# Reshaping a minibinder against the thioesterase THEM4

The binder covers a surface where an exposed strand edge runs beside a helix and several loops. That surface belongs to the acyl-coenzyme A thioesterase THEM4 from an unclassified Candidatus Cloacimonadota, possibly shown here as a single domain.

Target: MEELRFDTCFACGKHNEHGLKLKFSYYEGKAVAEFASPACYEGYPGVIHGGIISTLMDEAMAKAILMSGNSAVTAQLTSHFRKPLRTGIKVLVSGWITEAKSRTIKAAAQIADATGTIIATAEAVFIISGG

Starting 75-residue binder: GGSRGSRFLVEVIFYIRLPNPDGDVEDVEATFKQEAEDEDEAREAVAFLKAFFTASYDAFGVEVLEIEAEIEDIG

The two are predicted to dock like this:
């Protein structure tokens, strides 16, 4: 279990070379990426750590906000885990804006498997931080 | 199968100070919630959320004033 060392590298890298390396595309107003977790992100054998799941969804929402032309930081994040995310299973991570105001942006995210079954969802509030 | 059931609710609260466009600052209570299956996973989640979002706020120039965490047994 190496989550603390991973957390430090992950945060410093801002999801770059040492992070999740998600490739987002934009489809129907959503930021969308495919993801299949390596074993190093497990919290239990075969099951991905909840912190990683929350981070995937935060990234998707942040990307949707970035594509809208805003720089913003997460100020509320609530994650809901519906089913275990298994190591190596390909899922689709999506994020989208649900409401935009002058200082705040609300967003939502989901992770779904190939059959469309929801693995996890999240909602968040971001505060526009300027550039 | 597996151990998907949640037994604990994890809440981490960051008290942060944000610059705003008007040149003022404002203090905000930023909350991060997720579930955990057992106490070890809950403690790991607290540590992960603290580390990740502390670094994220630092990268955006957001000052962290205080961090609180709570693990609630909900099962």
């Amino acid at each position: 279990m190496e989550e603390l060392r991973f957390d430090t590298c992950f945060a410093c890298g801002k999801h770059n070379e040492h992070g999740l390396k998600l490739k987002f595309s934009y489809y129907e107003g959503k930021a969308v990426a495919e993801f299949a977790s390596p074993a190093c992100y497990e919290g239990y054998p075969g099951v991905i750590h909840g912190g990683i799941i929350s981070t995937l969804m935060d990234e998707a929402m942040a990307k949707a906000i970035l594509m809208s032309g805003n720089s913003a930081v997460t100020a509320q994040l609530t994650s809901h885990f519906r089913k275990p995310l298994r190591t190596g299973i390909k899922v689709l991570v999506s994020g989208w804006i649900t409401e935009a105001k002058s200082r705040t942006i609300k967003a939502a995210a989901q992770i779904a498997d190939a059959t469309g079954t929801i693995i996890a969802t999240a909602e968040a509030v971001f505060i526009i931080s300027g550039g | 199968g597996g151990s998907r059931g949640s037994r604990f609710l994890v809440e981490v609260i960051f008290y942060i100070r944000l610059p705003n466009p008007d040149g003022d600052v404002e203090d905000v209570e930023a909350t991060f919630k997720q579930e955990a299956e057992d106490e070890d996973e809950a403690r790991e989640a607290v540590a992960f959320l603290k580390a990740f979002f502390t670094a994220s706020y630092d990268a955006f120039g957001v000052e962290v004033l205080e961090i609180e965490a709570e693990i609630e047994d909900i099962g």

Every structure and binding outcome here is computed rather than measured. Each mutant is built on the reference, the best design so far. Residues are the binder's unless marked as the target's.

## G1->S, R4->L, T31->E, Q34->I

Problem: Loop residues G1 and R4 graze the target. On the second strand, T31 pairs with the target's backbone, while Q34 hydrogen-bonds to target S54 and packs against target F81. Where does this mutant stand?

Solution: Level with the reference, by prediction. E31 keeps the pairing, I34 keeps only the packing, and L4 meets target P84. The hydrogen bond seems dispensable.

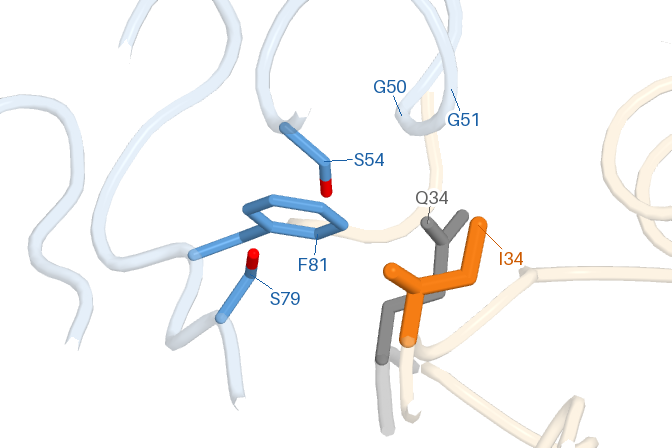
Q34->I near target S54 and F81, with the old side chain gray, the new orange and target residues blue. Each close-up shows one of several predicted models, with close polar atoms joined by dashes; a bond that most other predictions lack is treated as absent in the text.

## N20->D, F32->Y, K33->S, E41->Q

Problem: N20 grazes target R103, strand residues F32 and K33 lie along target T74 to S79, and helix residue E41 touches target Y44. Would we regret ordering this?

Solution: Probably; predicted binding gets far worse. No reliable pose emerges, and no single mutation can be blamed.

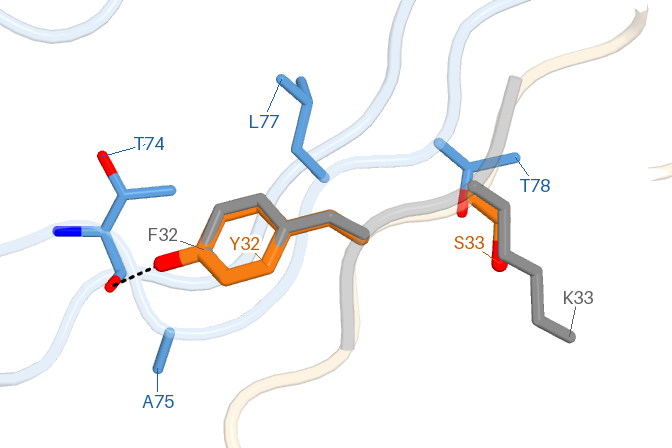
K33->S and F32->Y near target T74, L77 and T78.

## R4->D

Problem: R4 only brushes target R82. How would you characterise binding after reversing its charge?

Solution: Essentially unchanged in the model. D4 makes no lasting contact, suggesting this charge matters little.

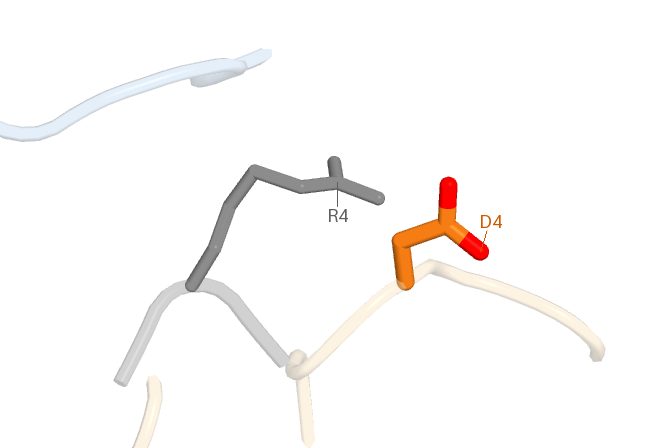
R4->D, with the old binder laid onto the new pose and no target residue close enough to draw.

## R4->V, E35->L

Problem: R4 brushes target R82, and strand residue E35 brushes target F81. Where does this pair place the mutant?

Solution: Far behind in predicted binding, with no dependable pose. Position 4 tolerates other changes, so E35->L is the likelier cause, though its faint contact cannot explain why.

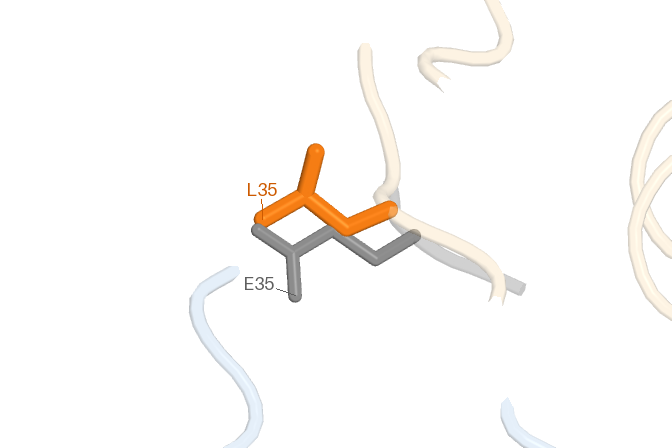
E35->L, with no target residue close enough to draw.

## A30->V, F53->L

Problem: Strand residue A30 rests on target A75, and helix residue F53 on target D58 and L77. Is this an order to regret?

Solution: Probably; computed binding falls sharply and the pose is uncertain. Valine may crowd the strands, or leucine may underfill the ring's space.

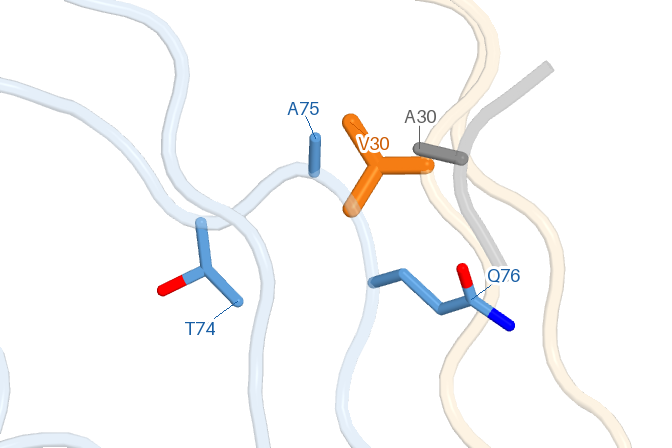
A30->V near target T74, A75 and Q76.

## D38->Q, F48->M, F53->L, Y57->N

Problem: Loop residue D38 grazes target Y44. On the helix, F48 contacts target F6, G51 and I52, F53 contacts target D58 and L77, and Y57 hydrogen-bonds to target T74's backbone. What becomes of binding?

Solution: It is predicted to be severely impaired, with no trustworthy pose. Removing three aromatic rings plausibly strips away too much packing.

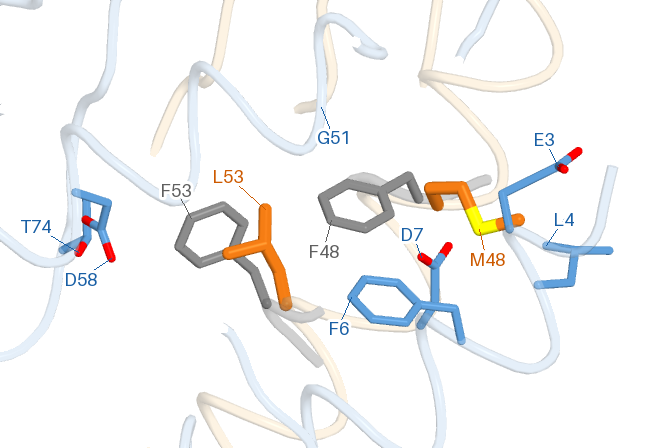
F48->M and F53->L, laid onto the earlier pose, near target F6, G51, D58 and T74.

## A30->V, E37->A

Problem: A30 sits against target A75, while loop residue E37 skims target Y44. How does this mutant compare?

Solution: Far behind the reference in the prediction, without a credible pose. Both valine mutants fare badly, hinting that position 30 lacks room for branching.

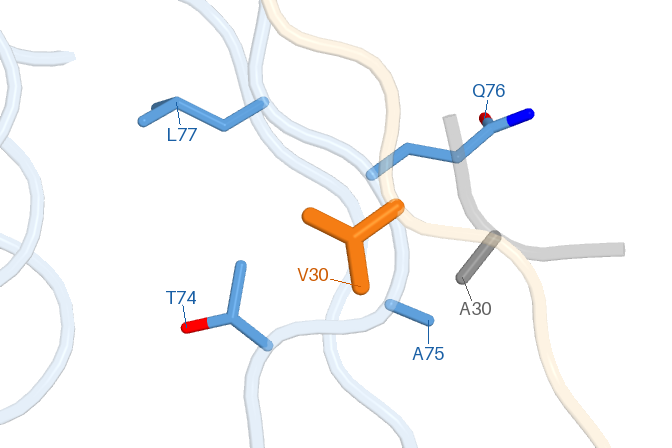
A30->V beside target T74 to L77.

## F52->Y

Problem: Helix residue F52 packs against target F10 and T55. Would we regret adding a hydroxyl?

Solution: No, predicted binding improves, and this becomes the reference. Y52 keeps only the contact with target T55, so contacts do not explain the gain. The hydroxyl may suit the nearby acidic target residues.

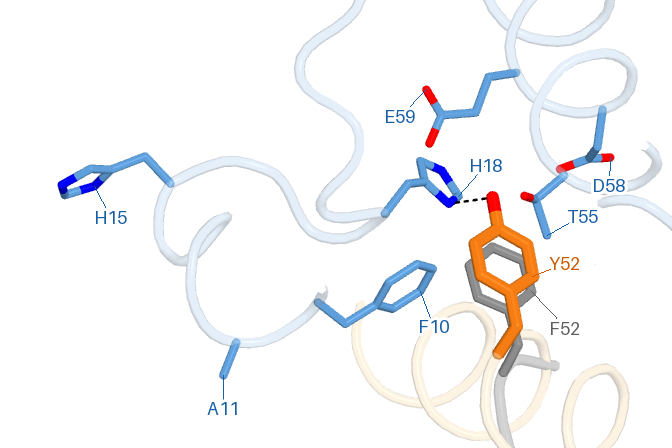
F52->Y near target F10, T55, D58 and E59.

## A30->S

Problem: A30 presses its methyl group against target A75. How would you describe binding with serine there?

Solution: Greatly impaired, the model says, although S30 keeps the contact and hydrogen-bonds to target A75's backbone. A snug site may penalise any enlargement, and burying a hydroxyl may cost more than its bond repays.

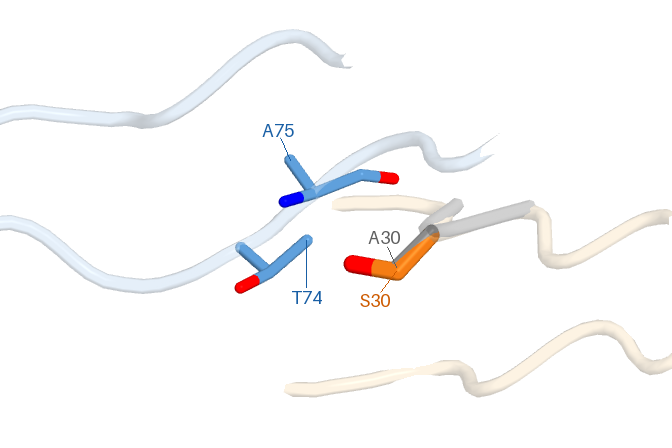
A30->S beside target T74 and A75.

## Q34->G, F60->S

Problem: Q34 engages target S54 and F81, and helix residue F60 covers target V73. Where does this mutant land?

Solution: Behind the reference, as computed. Both new residues scarcely reach the target, and the pose shifts. Lost packing probably outweighs the contacts gained elsewhere, including a hydrogen bond from Y52 to target D58.

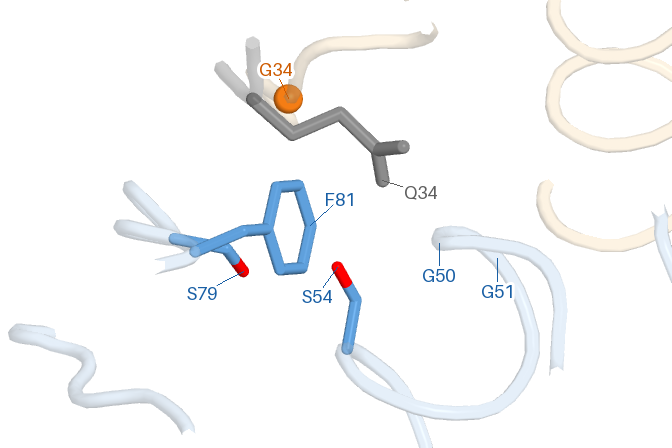
Q34->G near target S54, S79 and F81.

## S56->H

Problem: Helix residue S56 has no lasting target contact. Would ordering histidine here be regrettable?

Solution: Probably; predicted binding is much worse. H56 merely grazes target D58, E59 and T74. The ring may be too bulky, though these contacts do not establish that.

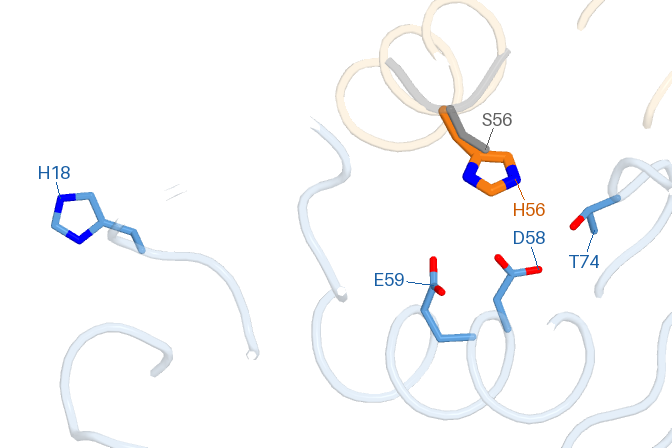
S56->H near target D58, E59 and T74.

## Q34->L, E44->L

Problem: Q34 meets target S54 and F81, and helix residue E44 lies against target H49. What do two leucines do to binding?

Solution: They are predicted to improve it, and both are carried forward. The pose shifts, with L34 on target F81 and L44 on target H49. Nonpolar chains probably suit these rings, though neither mutation is tested alone.

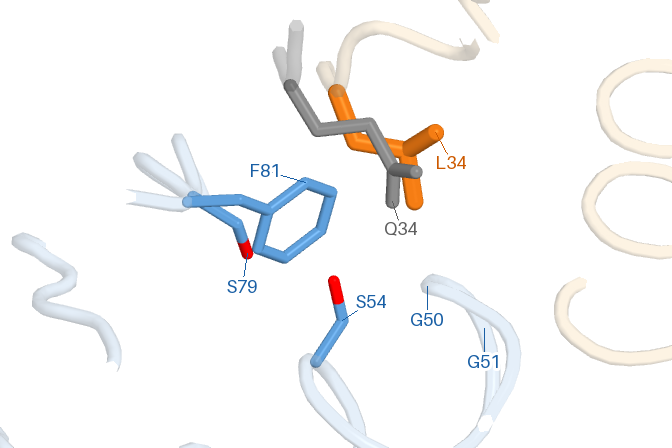
Q34->L near target S54, S79 and F81.

## E41->D, F48->A

Problem: E41 now only skims the target, whereas F48 packs against target H49, G51, I52 and T55. Where does this mutant rank?

Solution: About level in predicted binding, so the reference stays. A48 retains only target G51, but D41 packs against target Y44 and Y52 against target D58, perhaps compensating.

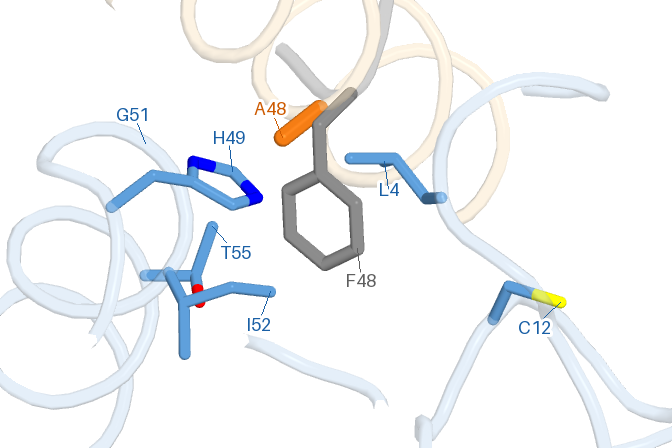
F48->A near target H49, G51, I52 and T55.

## L18->H, V28->P, K33->R, K50->L

Problem: Strand residues L18 and V28 touch target I127, K33 pairs with target L77 and S79, and helix residue K50 makes no stable contact. Would we regret this one?

Solution: Probably; modelled binding is far worse, with no convincing pose. Proline could disrupt the strand and histidine could spoil nonpolar packing, but neither is isolated.

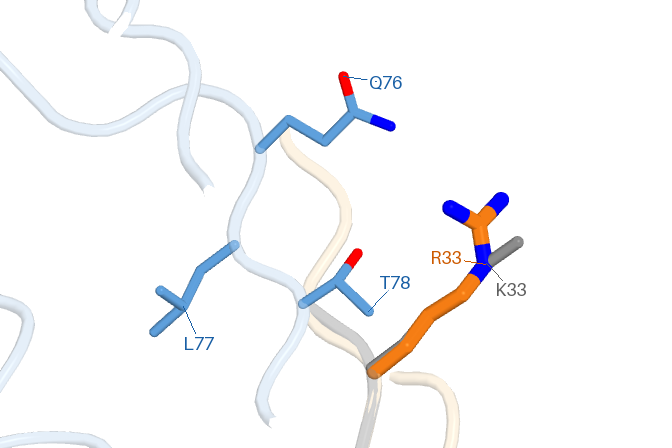
K33->R near target Q76, L77 and T78.

## F32->I, E37->M

Problem: F32 lies against target T74 and L77, and E37 grazes target Y44. How would you characterise the result?

Solution: Improved predicted binding, making this the reference. I32 keeps target L77, M37 finds no steady partner, and L18 and Y52 gain packing. Strand-friendly isoleucine may let the binder settle closer, though the credit cannot be divided.

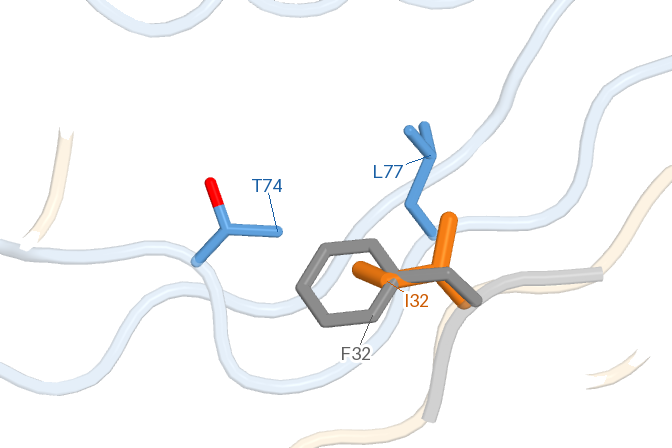
F32->I near target T74 and L77.

## R4->Y

Problem: R4 now has no persistent target contact. Where does tyrosine put the mutant?

Solution: Level with the reference in the model, and it is not kept. Y4 packs against target F81 and P84, but contacts from a presumably flexible tail may add little.

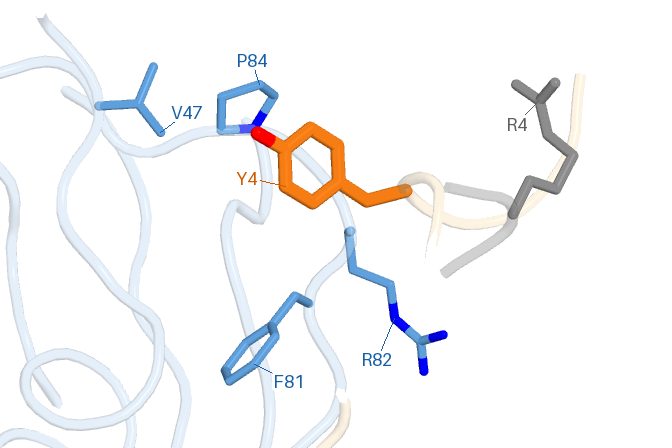
R4->Y near target F81 and P84, with the old binder laid onto the new pose.

## L49->I

Problem: Helix residue L49 lightly touches target G51, S54 and T55. Would its isomer bring regret?

Solution: Not really; predicted binding is about unchanged, and the reference stays. I49 makes the same light contacts, so branching seems unimportant here.

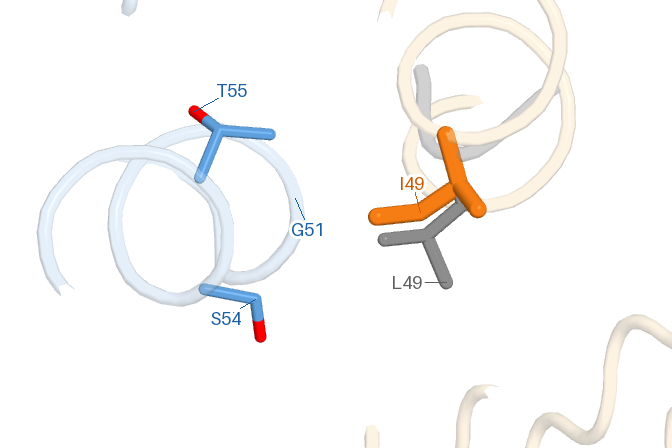
L49->I near target G51, S54 and T55.

## N20->M, K33->T, A51->E, F60->R

Problem: N20 has no steady partner, K33 pairs with the target strand and touches target T78, helix residue A51 meets target F10, and F60 covers target V73. What happens to binding?

Solution: It improves in the prediction, and all four mutations are kept. T33 preserves the pairing, E51 and R60 preserve their packing, M20 grazes the target, and P21 gains target S129. Threonine's preference for strands may help, but no mutation is isolated.

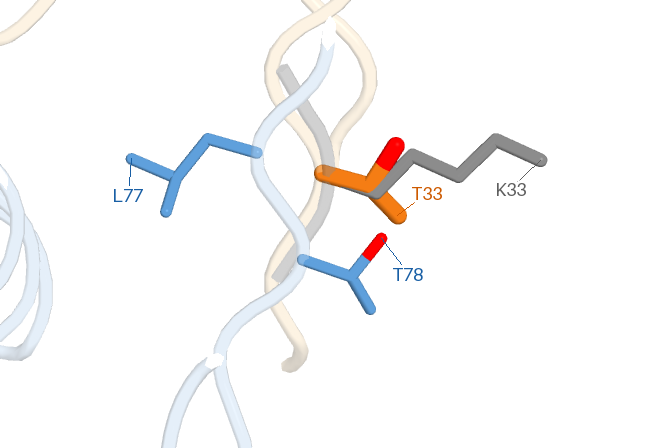
K33->T beside target L77 and T78.

## E41->N, A47->K, F48->S, Y52->G

Problem: E41 touches target Y44, A47 has no regular contact, and F48 spans target F10, H49, G51, I52 and T55. Y52 packs against target T55 and hydrogen-bonds to target D58 and E59. Where does this mutant stand?

Solution: Behind the reference, by prediction. S48 hydrogen-bonds to target H49, but G52 scarcely reaches target T55. Since alanine is tolerated at 48, losing Y52 is the likelier cause.

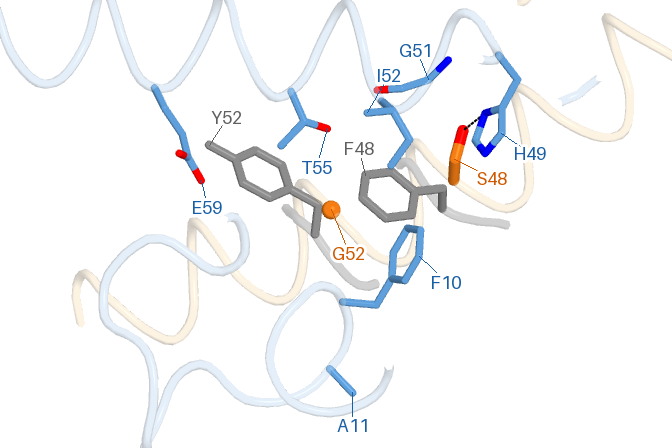
F48->S and Y52->G near target H49, T55 and E59.

## What this target wants

The best design carries N20->M, F32->I, K33->T, Q34->L, E37->M, E44->L, A51->E, F52->Y and F60->R. Its modelled interface is confident, and it is predicted to bind far better than the start.

Final binder: GGSRGSRFLVEVIFYIRLPMPDGDVEDVEATITLEAMDEDEARLAVAFLKEYFTASYDARGVEVLEIEAEIEDIG

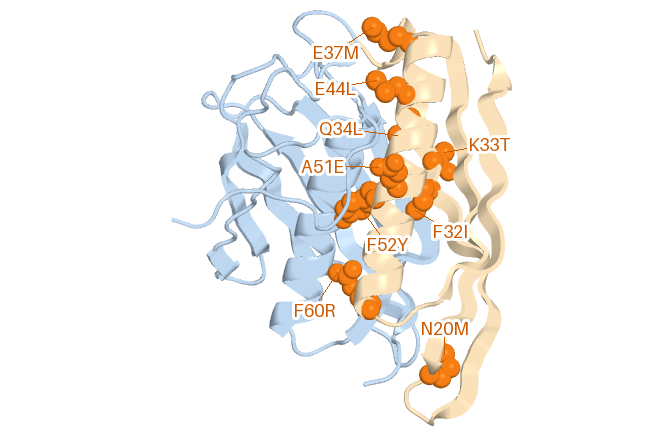
The final complex, with the target pale blue, the binder pale orange and changed side chains as orange spheres.

The predictions favor a binder strand paired through positions 31 and 33 with target A75, L77 and S79. That strand suits alanine at 30 and nonpolar chains at 32 and 34, against target L77 and F81. L18 and V28 cover target I127, and E26 forms a salt bridge with target R103.

On the helix, they favor tyrosine at 52, reaching target D58 and E59, leucine at 44 against target H49, and a long side chain at 60 over target V73. F53 and Y57 are worth keeping, though neither is tested alone. Positions 4, 48 and 49 appear more forgiving.

The models argue against enlarging A30, putting histidine at 56, and removing several aromatic rings together.